An arginine on a loop of the probable thioredoxin from Archaeoglobus fulgidus stood out among the largely uncharged residues of the site, beside a helix bearing two leucines. An antibody Fv directed at this surface was edited in rounds, each starting from the current lead. All structures and binding outcomes were computational estimates, and none was measured.

Target sequence: MVMMKLFTSPTCPYCPKAEKVVSKVAKEEGVLAINLPVNTDEGLKEALKFGIRGVPALVINDKYLILGVPDEGELRQLIRKLKGGEEYGAS

Starting Fv: VH: EVQLVQSGAEVKKPGSSVKVSCKASGYTSTLSWMHWVRQAPGQGLEWIGEIFPEFGSTKYNQKFKDRATLTVDKSTSTAYMELSSLRSEDTAVYYCARDGGFDSGGVLDVWGQGTLVTVSS VL: DIQMTQSPSSVSASVGDRVTITCKASQSIRSFLAWYQQKPGKSPKLLIYKVYGLESGVPSRFSDSGSGTDFTLTISSLQPEDFATYFCQQNYIYPLTFGGGTKVEIK

Predicted starting complex, target first:
Amino acid sequence: MVMMKLFTSPTCPYCPKAEKVVSKVAKEEGVLAINLPVNTDEGLKEALKFGIRGVPALVINDKYLILGVPDEGELRQLIRKLKGGEEYGAS
Amino acid sequence: EVQLVQSGAEVKKPGSSVKVSCKASGYTSTLSWMHWVRQAPGQGLEWIGEIFPEFGSTKYNQKFKDRATLTVDKSTSTAYMELSSLRSEDTAVYYCARDGGFDSGGVLDVWGQGTLVTVSS
Amino acid sequence: DIQMTQSPSSVSASVGDRVTITCKASQSIRSFLAWYQQKPGKSPKLLIYKVYGLESGVPSRFSDSGSGTDFTLTISSLQPEDFATYFCQQNYIYPLTFGGGTKVEIK
Repeated sequence: MVMMKLFTSPTCPYCPKAEKVVSKVAKEEGVLAINLPVNTDEGLKEALKFGIRGVPALVINDKYLILGVPDEGELRQLIRKLKGGEEYGAS
Repeated sequence: EVQLVQSGAEVKKPGSSVKVSCKASGYTSTLSWMHWVRQAPGQGLEWIGEIFPEFGSTKYNQKFKDRATLTVDKSTSTAYMELSSLRSEDTAVYYCARDGGFDSGGVLDVWGQGTLVTVSS
Repeated sequence: DIQMTQSPSSVSASVGDRVTITCKASQSIRSFLAWYQQKPGKSPKLLIYKVYGLESGVPSRFSDSGSGTDFTLTISSLQPEDFATYFCQQNYIYPLTFGGGTKVEIK
């Protein structure tokens, strides 16, 4: 199972671009993605848990951290690799 | 409008400690980190570490982690940097600086005036 | 640690000249770079930054370019108030690191 957590803020000018990239890859690959705004208690707590100092930031499976707007192609490749391991473990 | 005012210059002997203060005024409710950076005479800038004032959590440049201690007194809006086991190579101007929080973390947009620490026998 | 290498270490130029300062990172920092200006006896001042895709407002004669490992700061027409030392800084990976500085001297 692959899960993406995208950390954002309402004032972040590049967060909409990150949201588009993450949403597109999540739909294409059939994986879960959620937004965690850092101006909420949950978003702030989660951001500090992962050592995030700035947004946008993307955490995948609570393990892989990508700072800034993800490169769409690189993100897709990473998601497919993680799905491959998940599919292997699930079969 | 945020201003950072630091404590005055200090002259210290090798092996002693120094504690520099940095008082913030005009502080907004934005969540941001306070950083400490030093500059030896005629030299460049060296990052010492950061503290998140709301929770007191810190990160240090590995070079300083055994000697530097960053703290905050939230009741006075004052950050502190203590450096122990001083050597002549620690002679520098020490700056506090605030970043832009989550929107521009690690970008130091407000700086204190600096505190000269001179370490000599 | 990411090493930031600035060049030149100093430059002498006249008012109106074009000045270019380079900054090279030892590994990709994407666009997570800031430039600071420091005048003698003063603390550094944030000049230009790109963090998480953000751009800063500065006088139009200042511009920056680059991504990955190679970055430049350009002053298109040097003014008397631009006499200063300039530092680049990466904020991509801990610890935060600065370039060695470039001193711009006006002839």

Numbering runs sequentially along each chain. Antibody residues are marked heavy or light, and all others, including that arginine, Arg53, belong to the target.

## Round 1: heavy 106

Heavy Gly106Asp placed an acid in CDR-H3, where glycine had only grazed Arg53. Predicted binding was weaker, and the edit was dropped. The new aspartate and heavy Asp99 both formed salt bridges with Arg53, but packing was lost at Leu44, Leu67 and Gly68. The ion pairs may not have repaid those losses and the cost of desolvating a carboxylate.

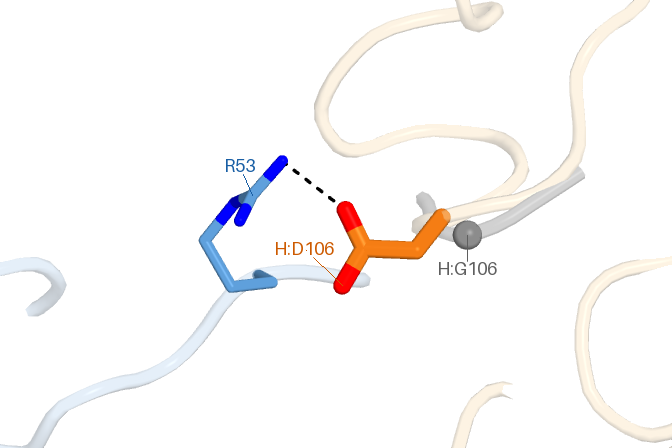
Heavy Gly106Asp beside Arg53, with the old side chain gray, the new one orange and target residues blue. Only one of the repeated predictions is pictured each time, with dashes for its possible hydrogen bonds; only those that persist from model to model count as bonds in the text.

## Round 2: light 32, 52 and 92

Light Phe32Ile/Tyr52Leu/Tyr92Met removed three rings that touched Leu67, with light Tyr52 also covering Gly54 to Pro56 and Gly68. The set was predicted to be harmless but was not kept. Light Leu52 lay against Pro13 and Tyr14, while the other two made little contact, suggesting an adaptable light-chain interface.

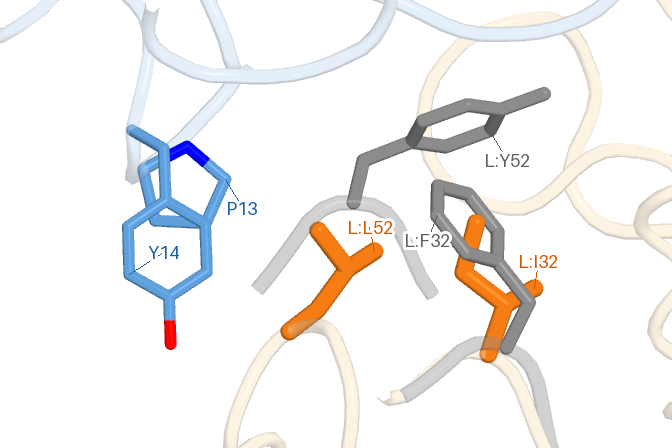
Light Tyr52Leu/Phe32Ile with Pro13 and Tyr14, the old binder superimposed on the new pose.

## Round 3: heavy 54

Heavy Glu54Lys reversed the charge of a CDR-H2 residue that had no stable target contact. The predicted effect was positive, and this became the current lead. The lysine formed a salt bridge with Asp41 and rested against Leu44. Its charged tip and long aliphatic stem probably suited these neighbours on the helix, whereas glutamate could have been repelled by Asp41.

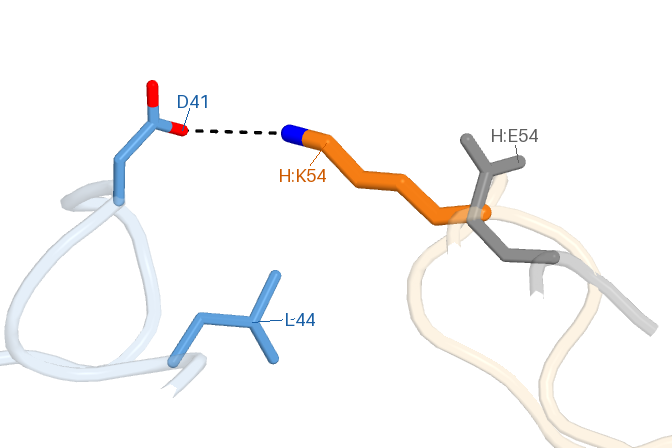
Heavy Glu54Lys with Asp41 and Leu44.

## Round 4: heavy 33 and 106, light 96

Heavy Trp33Asp/Gly106Tyr was combined with light Leu96Asp. The tryptophan had lain against Leu48 and Arg53, and the other two had skimmed Arg53. Predicted binding was far weaker, and the set was discarded. The complex could not be modelled reliably, so lost aromatic packing, crowding by tyrosine and excess negative charge remained only possibilities.

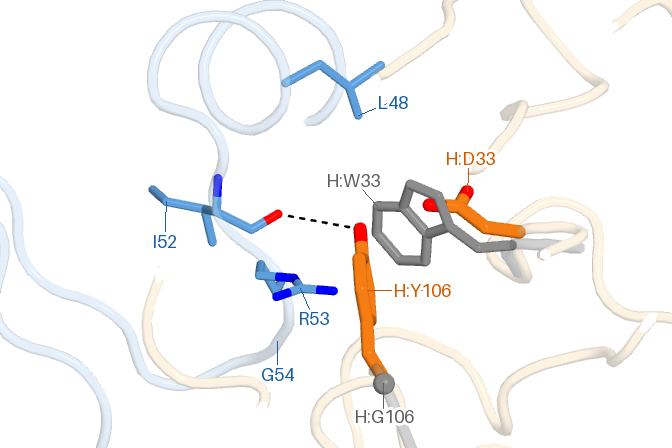
Heavy Gly106Tyr/Trp33Asp with Leu48, Ile52, Arg53 and Gly54.

## Round 5: heavy 54, light 30 and 96

Heavy Lys54Phe replaced the partner of Asp41 and Leu44, while light Arg30Ile/Leu96Gln changed residues that respectively hydrogen-bonded to the Leu67 backbone and grazed Arg53. The combination was predicted to be harmful and was rejected. Phenylalanine still touched Leu44, but the Asp41 salt bridge and the Leu67 hydrogen bond disappeared. New salt bridges from heavy Glu50 and heavy Asp99 to Arg53 apparently did not compensate.

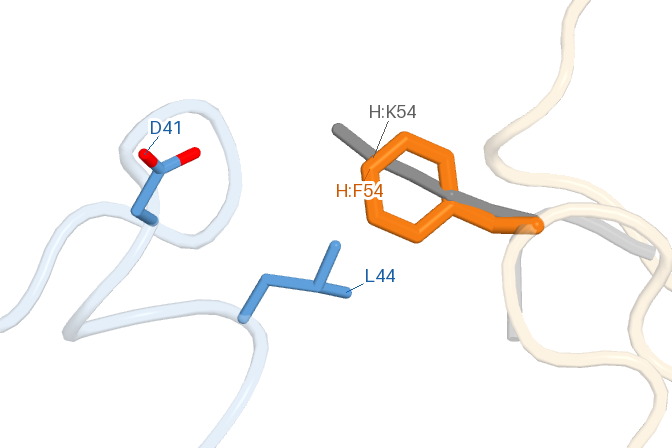
Heavy Lys54Phe with Asp41 and Leu44.

## Round 6: light 92

Light Tyr92Gln replaced a CDR-L3 ring resting on Leu67. Predicted binding hardly changed, and the current lead stayed. Glutamine scarcely reached Leu67, so the ring's contact was probably dispensable, or was offset by gains elsewhere, including a salt bridge between heavy Glu50 and Arg53.

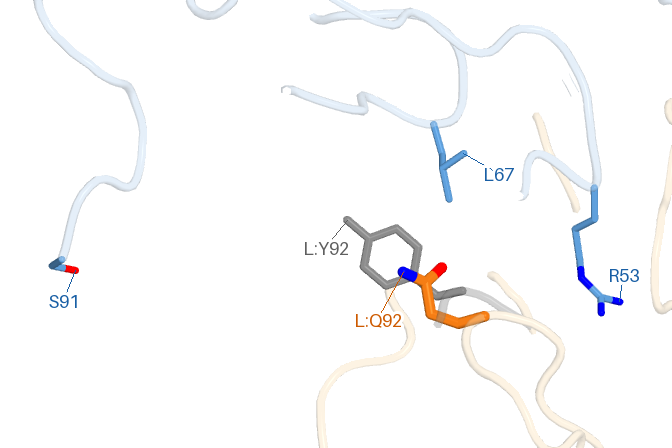
Light Tyr92Gln with Arg53, Leu67 and Ser91.

## Round 7: light 30

Light Arg30Asn shortened the CDR-L1 side chain that hydrogen-bonded to the Leu67 backbone. The predicted effect was neutral, and the edit was not retained. Asparagine found no lasting partner. That bond therefore seemed to matter little, making it a less likely cause of the decline in round 5.

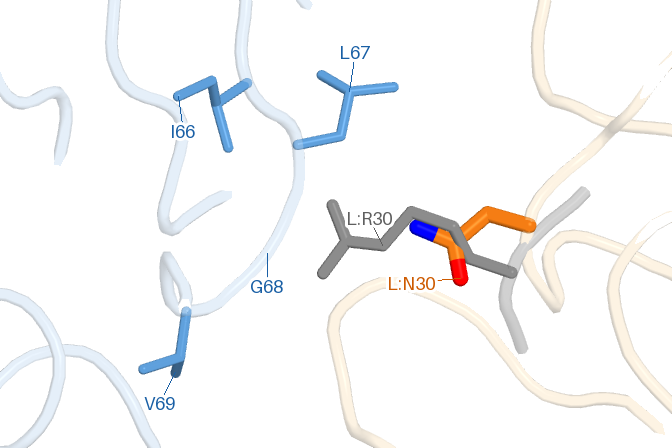
Light Arg30Asn beside Ile66 through Val69.

## Round 8: heavy 103

Heavy Asp103His altered the CDR-H3 residue hydrogen-bonded to Ser9 and Thr11. Predicted binding was probably weaker, so aspartate stayed. Histidine touched Thr11 but made neither bond, and neighbouring heavy Phe102 lost its packing against Val55. A compact carboxylate may have been the better acceptor for this hydroxyl-bearing loop.

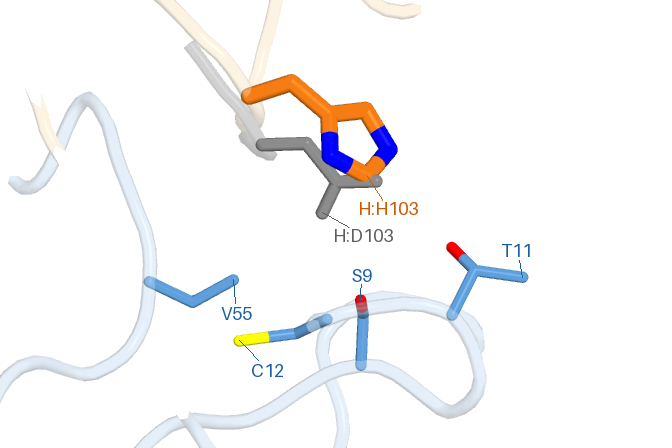
Heavy Asp103His with Ser9, Thr11, Cys12 and Val55.

## Round 9: light 32

Light Phe32Tyr added a hydroxyl to a ring contacting Leu67. Predicted binding was much the same, and the current lead was unchanged. Tyrosine preserved the packing and hydrogen-bonded to the Gly68 backbone, perhaps merely replacing a bond to water.

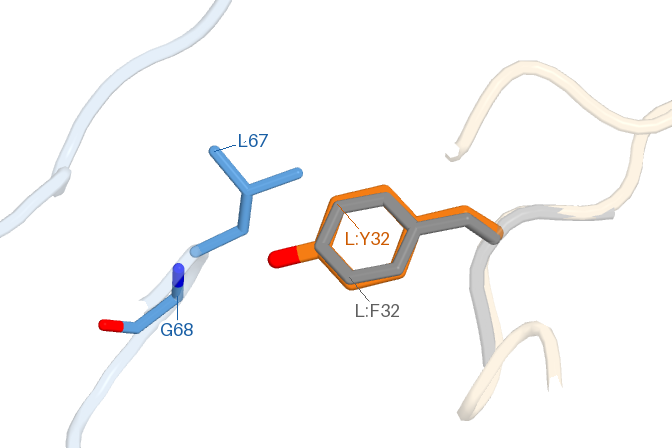
Light Phe32Tyr with Leu67 and Gly68.

## Round 10: heavy 105, light 32

Heavy Gly105Ser changed a residue sharing a backbone hydrogen bond with Arg53, and light Phe32Glu removed a ring from Leu67. The pair was predicted to be harmless but was not adopted. Serine lay against Arg53 and bonded to its backbone and side chain, while glutamate made no stable contact. Gains and losses may have cancelled.

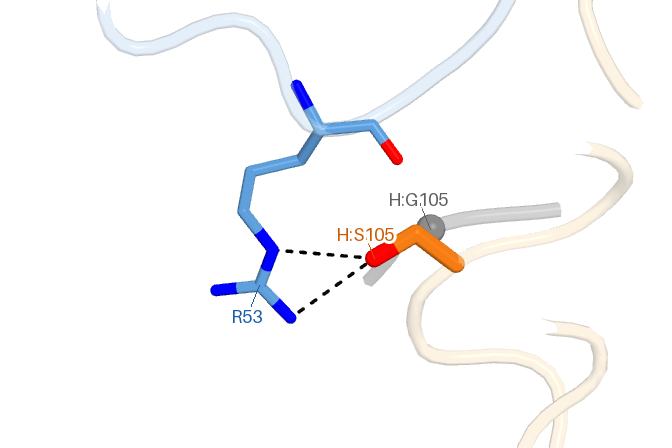
Heavy Gly105Ser beside Arg53.

## Round 11: heavy 102, light 96

Heavy Phe102His accompanied light Leu96Asp. The phenylalanine had filled a pocket formed by Val38, Leu44, Ala47, Ile52, Arg53 and Val55, and the leucine had grazed Arg53. Predicted binding held steady, and neither edit was kept. Histidine retained much of the packing and the backbone bond to Val55, and added a bond to the Ile52 backbone. Aspartate formed a salt bridge with Arg53. These polar gains possibly balanced the contacts lost at Leu44 and Ala47.

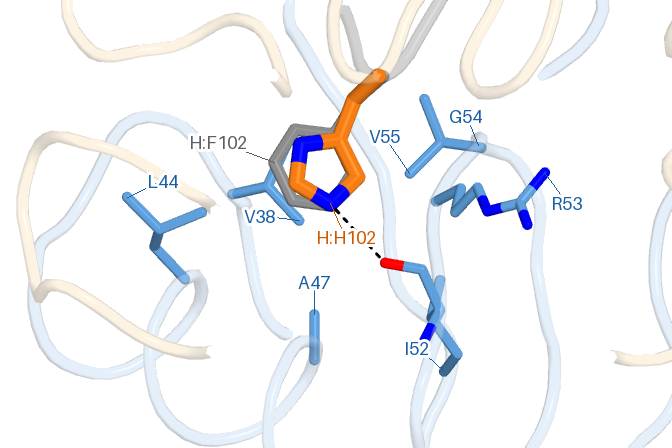
Heavy Phe102His among Val38, Leu44, Ala47 and Ile52 through Val55.

## Round 12: heavy 102 and 103

Heavy Phe102Thr/Asp103Phe changed both the pocket ring and the partner of Ser9 and Thr11. The predicted effect was negative, and the pair was dropped. Heavy Phe103 took over the pocket, while threonine only brushed Ser9 and Val38. Filling the pocket was apparently insufficient without the hydrogen bonds to Val55, Ser9 and Thr11.

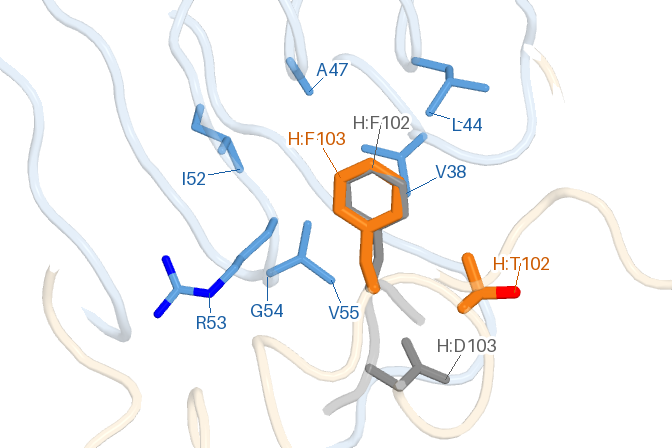
Heavy Phe102Thr/Asp103Phe with Val38, Leu44, Ala47 and Ile52 through Val55, the old binder superimposed on the new pose.

## Round 13: light 32 and 94

Light Phe32Ser/Tyr94Gln removed one ring from Leu67 and another that lay against Arg53 and hydrogen-bonded to it. Predicted binding was similar, and the current lead remained. Serine lost contact and glutamine hardly reached Arg53, although a new salt bridge from heavy Glu50 to that arginine may have compensated.

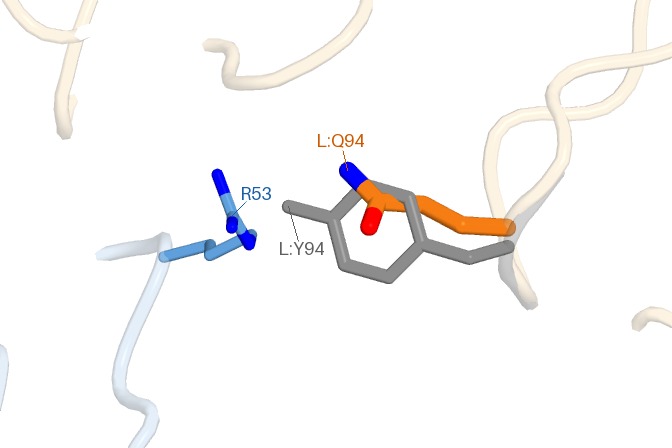
Light Tyr94Gln with Arg53, the old binder superimposed on the new pose.

## Round 14: light 52

Light Tyr52Met replaced the CDR-L2 ring then touching Tyr14 and Gly54 to Pro56. With a neutral predicted effect, the edit was set aside. Methionine covered the same loop and reached Gly68, suggesting that a flexible hydrophobic chain could stand in for the ring.

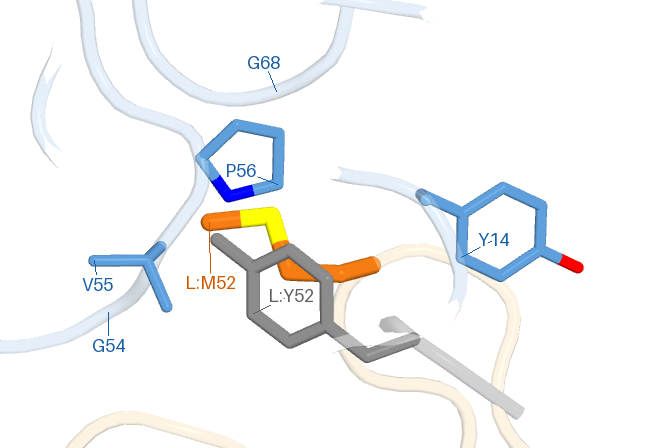
Light Tyr52Met with Tyr14, Gly54 through Pro56, and Gly68.

## Round 15: heavy 57, light 92 and 93

Heavy Ser57Leu joined light Tyr92Gln/Ile93Lys. Serine had grazed Leu48, tyrosine had rested on Leu67, and isoleucine had skimmed Arg53. The set was predicted to be harmless but was not carried forward. Leucine packed against Leu48, while the light-chain replacements made little or no contact. Further covering Leu48, already met by several rings, perhaps added little.

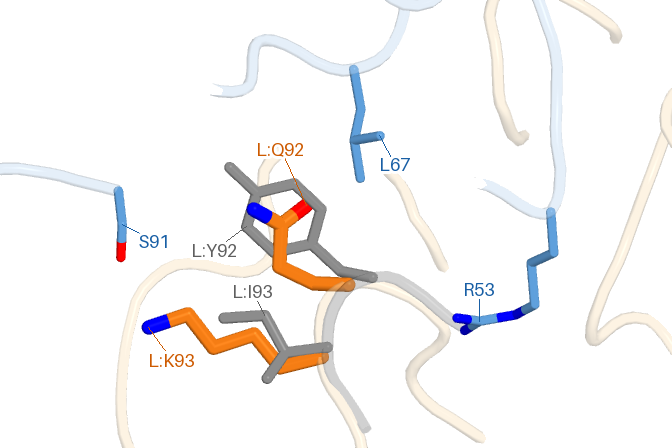
Light Tyr92Gln/Ile93Lys with Arg53, Leu67 and Ser91.

## Round 16: heavy 34 and 55

Heavy Met34Val/Phe55Tyr changed a residue without stable target contact and a ring lying across Leu44, Lys45 and Leu48. Predicted binding was slightly stronger, and both edits entered the current lead. Tyrosine kept the same partners and valine gained none, so their contacts did not explain the difference.

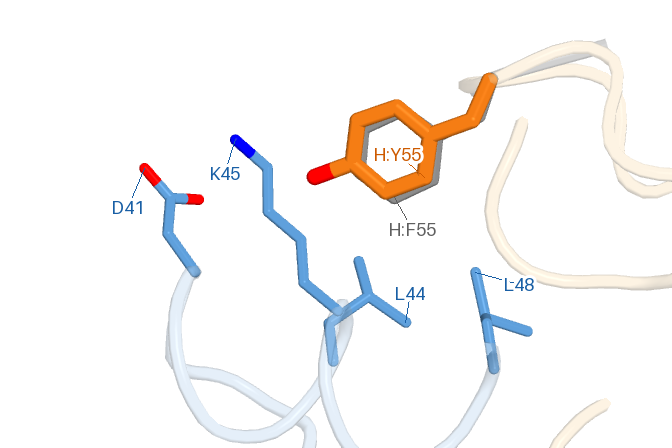
Heavy Phe55Tyr with Asp41, Leu44, Lys45 and Leu48.

## Round 17: heavy 33 and 106, light 92

Heavy Trp33Phe/Gly106Ile came with light Tyr92Leu. Tryptophan had touched Leu48 and Arg53, glycine had grazed Arg53, and tyrosine had rested on Leu67. The combination was predicted to be helpful and was kept. Phenylalanine and isoleucine both packed against Arg53, which gained salt bridges with heavy Glu50 and heavy Asp99, while leucine scarcely met Leu67. Nonpolar cover for the arginine, with acids pairing its charge, plausibly explained the gain, though no single edit could be credited.

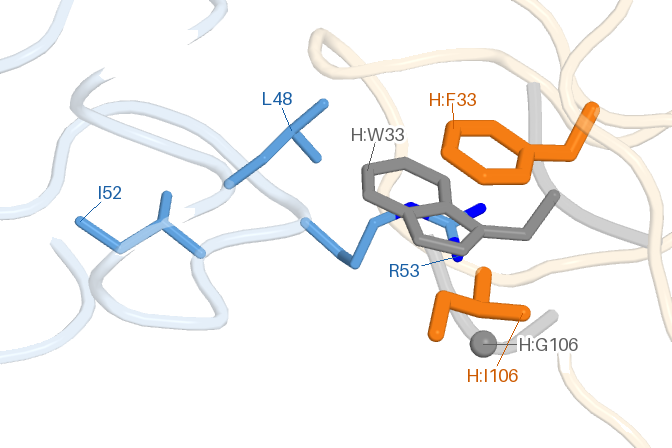
Heavy Trp33Phe/Gly106Ile with Leu48, Ile52 and Arg53.

## The resulting design

The best design carried heavy Trp33Phe/Met34Val/Glu54Lys/Phe55Tyr/Gly106Ile and light Tyr92Leu. Its predicted binding was far stronger than that of the starting Fv, and its interface was modelled with moderate confidence.

Final Fv: VH: EVQLVQSGAEVKKPGSSVKVSCKASGYTSTLSFVHWVRQAPGQGLEWIGEIFPKYGSTKYNQKFKDRATLTVDKSTSTAYMELSSLRSEDTAVYYCARDGGFDSGIVLDVWGQGTLVTVSS VL: DIQMTQSPSSVSASVGDRVTITCKASQSIRSFLAWYQQKPGKSPKLLIYKVYGLESGVPSRFSDSGSGTDFTLTISSLQPEDFATYFCQQNLIYPLTFGGGTKVEIK

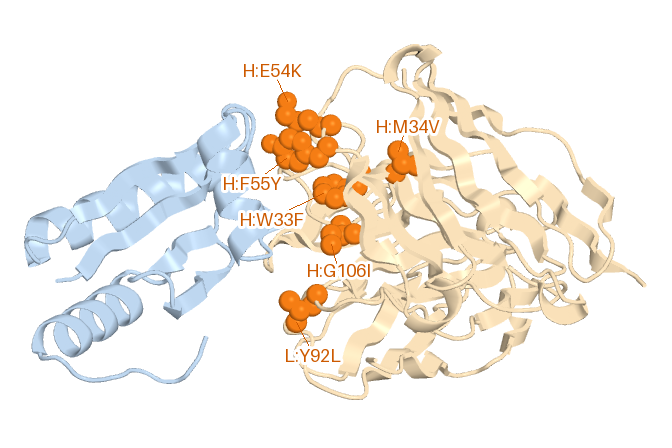
The final complex, with the target pale blue, the binder pale orange and side chains that differ from the start as orange spheres.

The predictions favored an interface carried mainly by the heavy chain. In CDR-H3, this meant a ring at heavy 102, with its backbone bonded to Val55, and aspartate at heavy 103 for Ser9 and Thr11. Along the helix, it meant aromatics at heavy 52 and 55 over Leu44 and Leu48, and lysine at heavy 54, although its Asp41 salt bridge was absent from the final model. Around Arg53, the favored arrangement combined hydrophobic side chains at heavy 33 and 106 with the existing acids at heavy 50 and 99.

Light 30, 32, 52, 92 and 94 tolerated varied side chains. The predictions argued against an acid at heavy 54 or 106, against shifting the pocket ring to heavy 103 and, less firmly, against histidine there. They most strongly disfavored aspartates at heavy 33 and light 96 combined with tyrosine at heavy 106.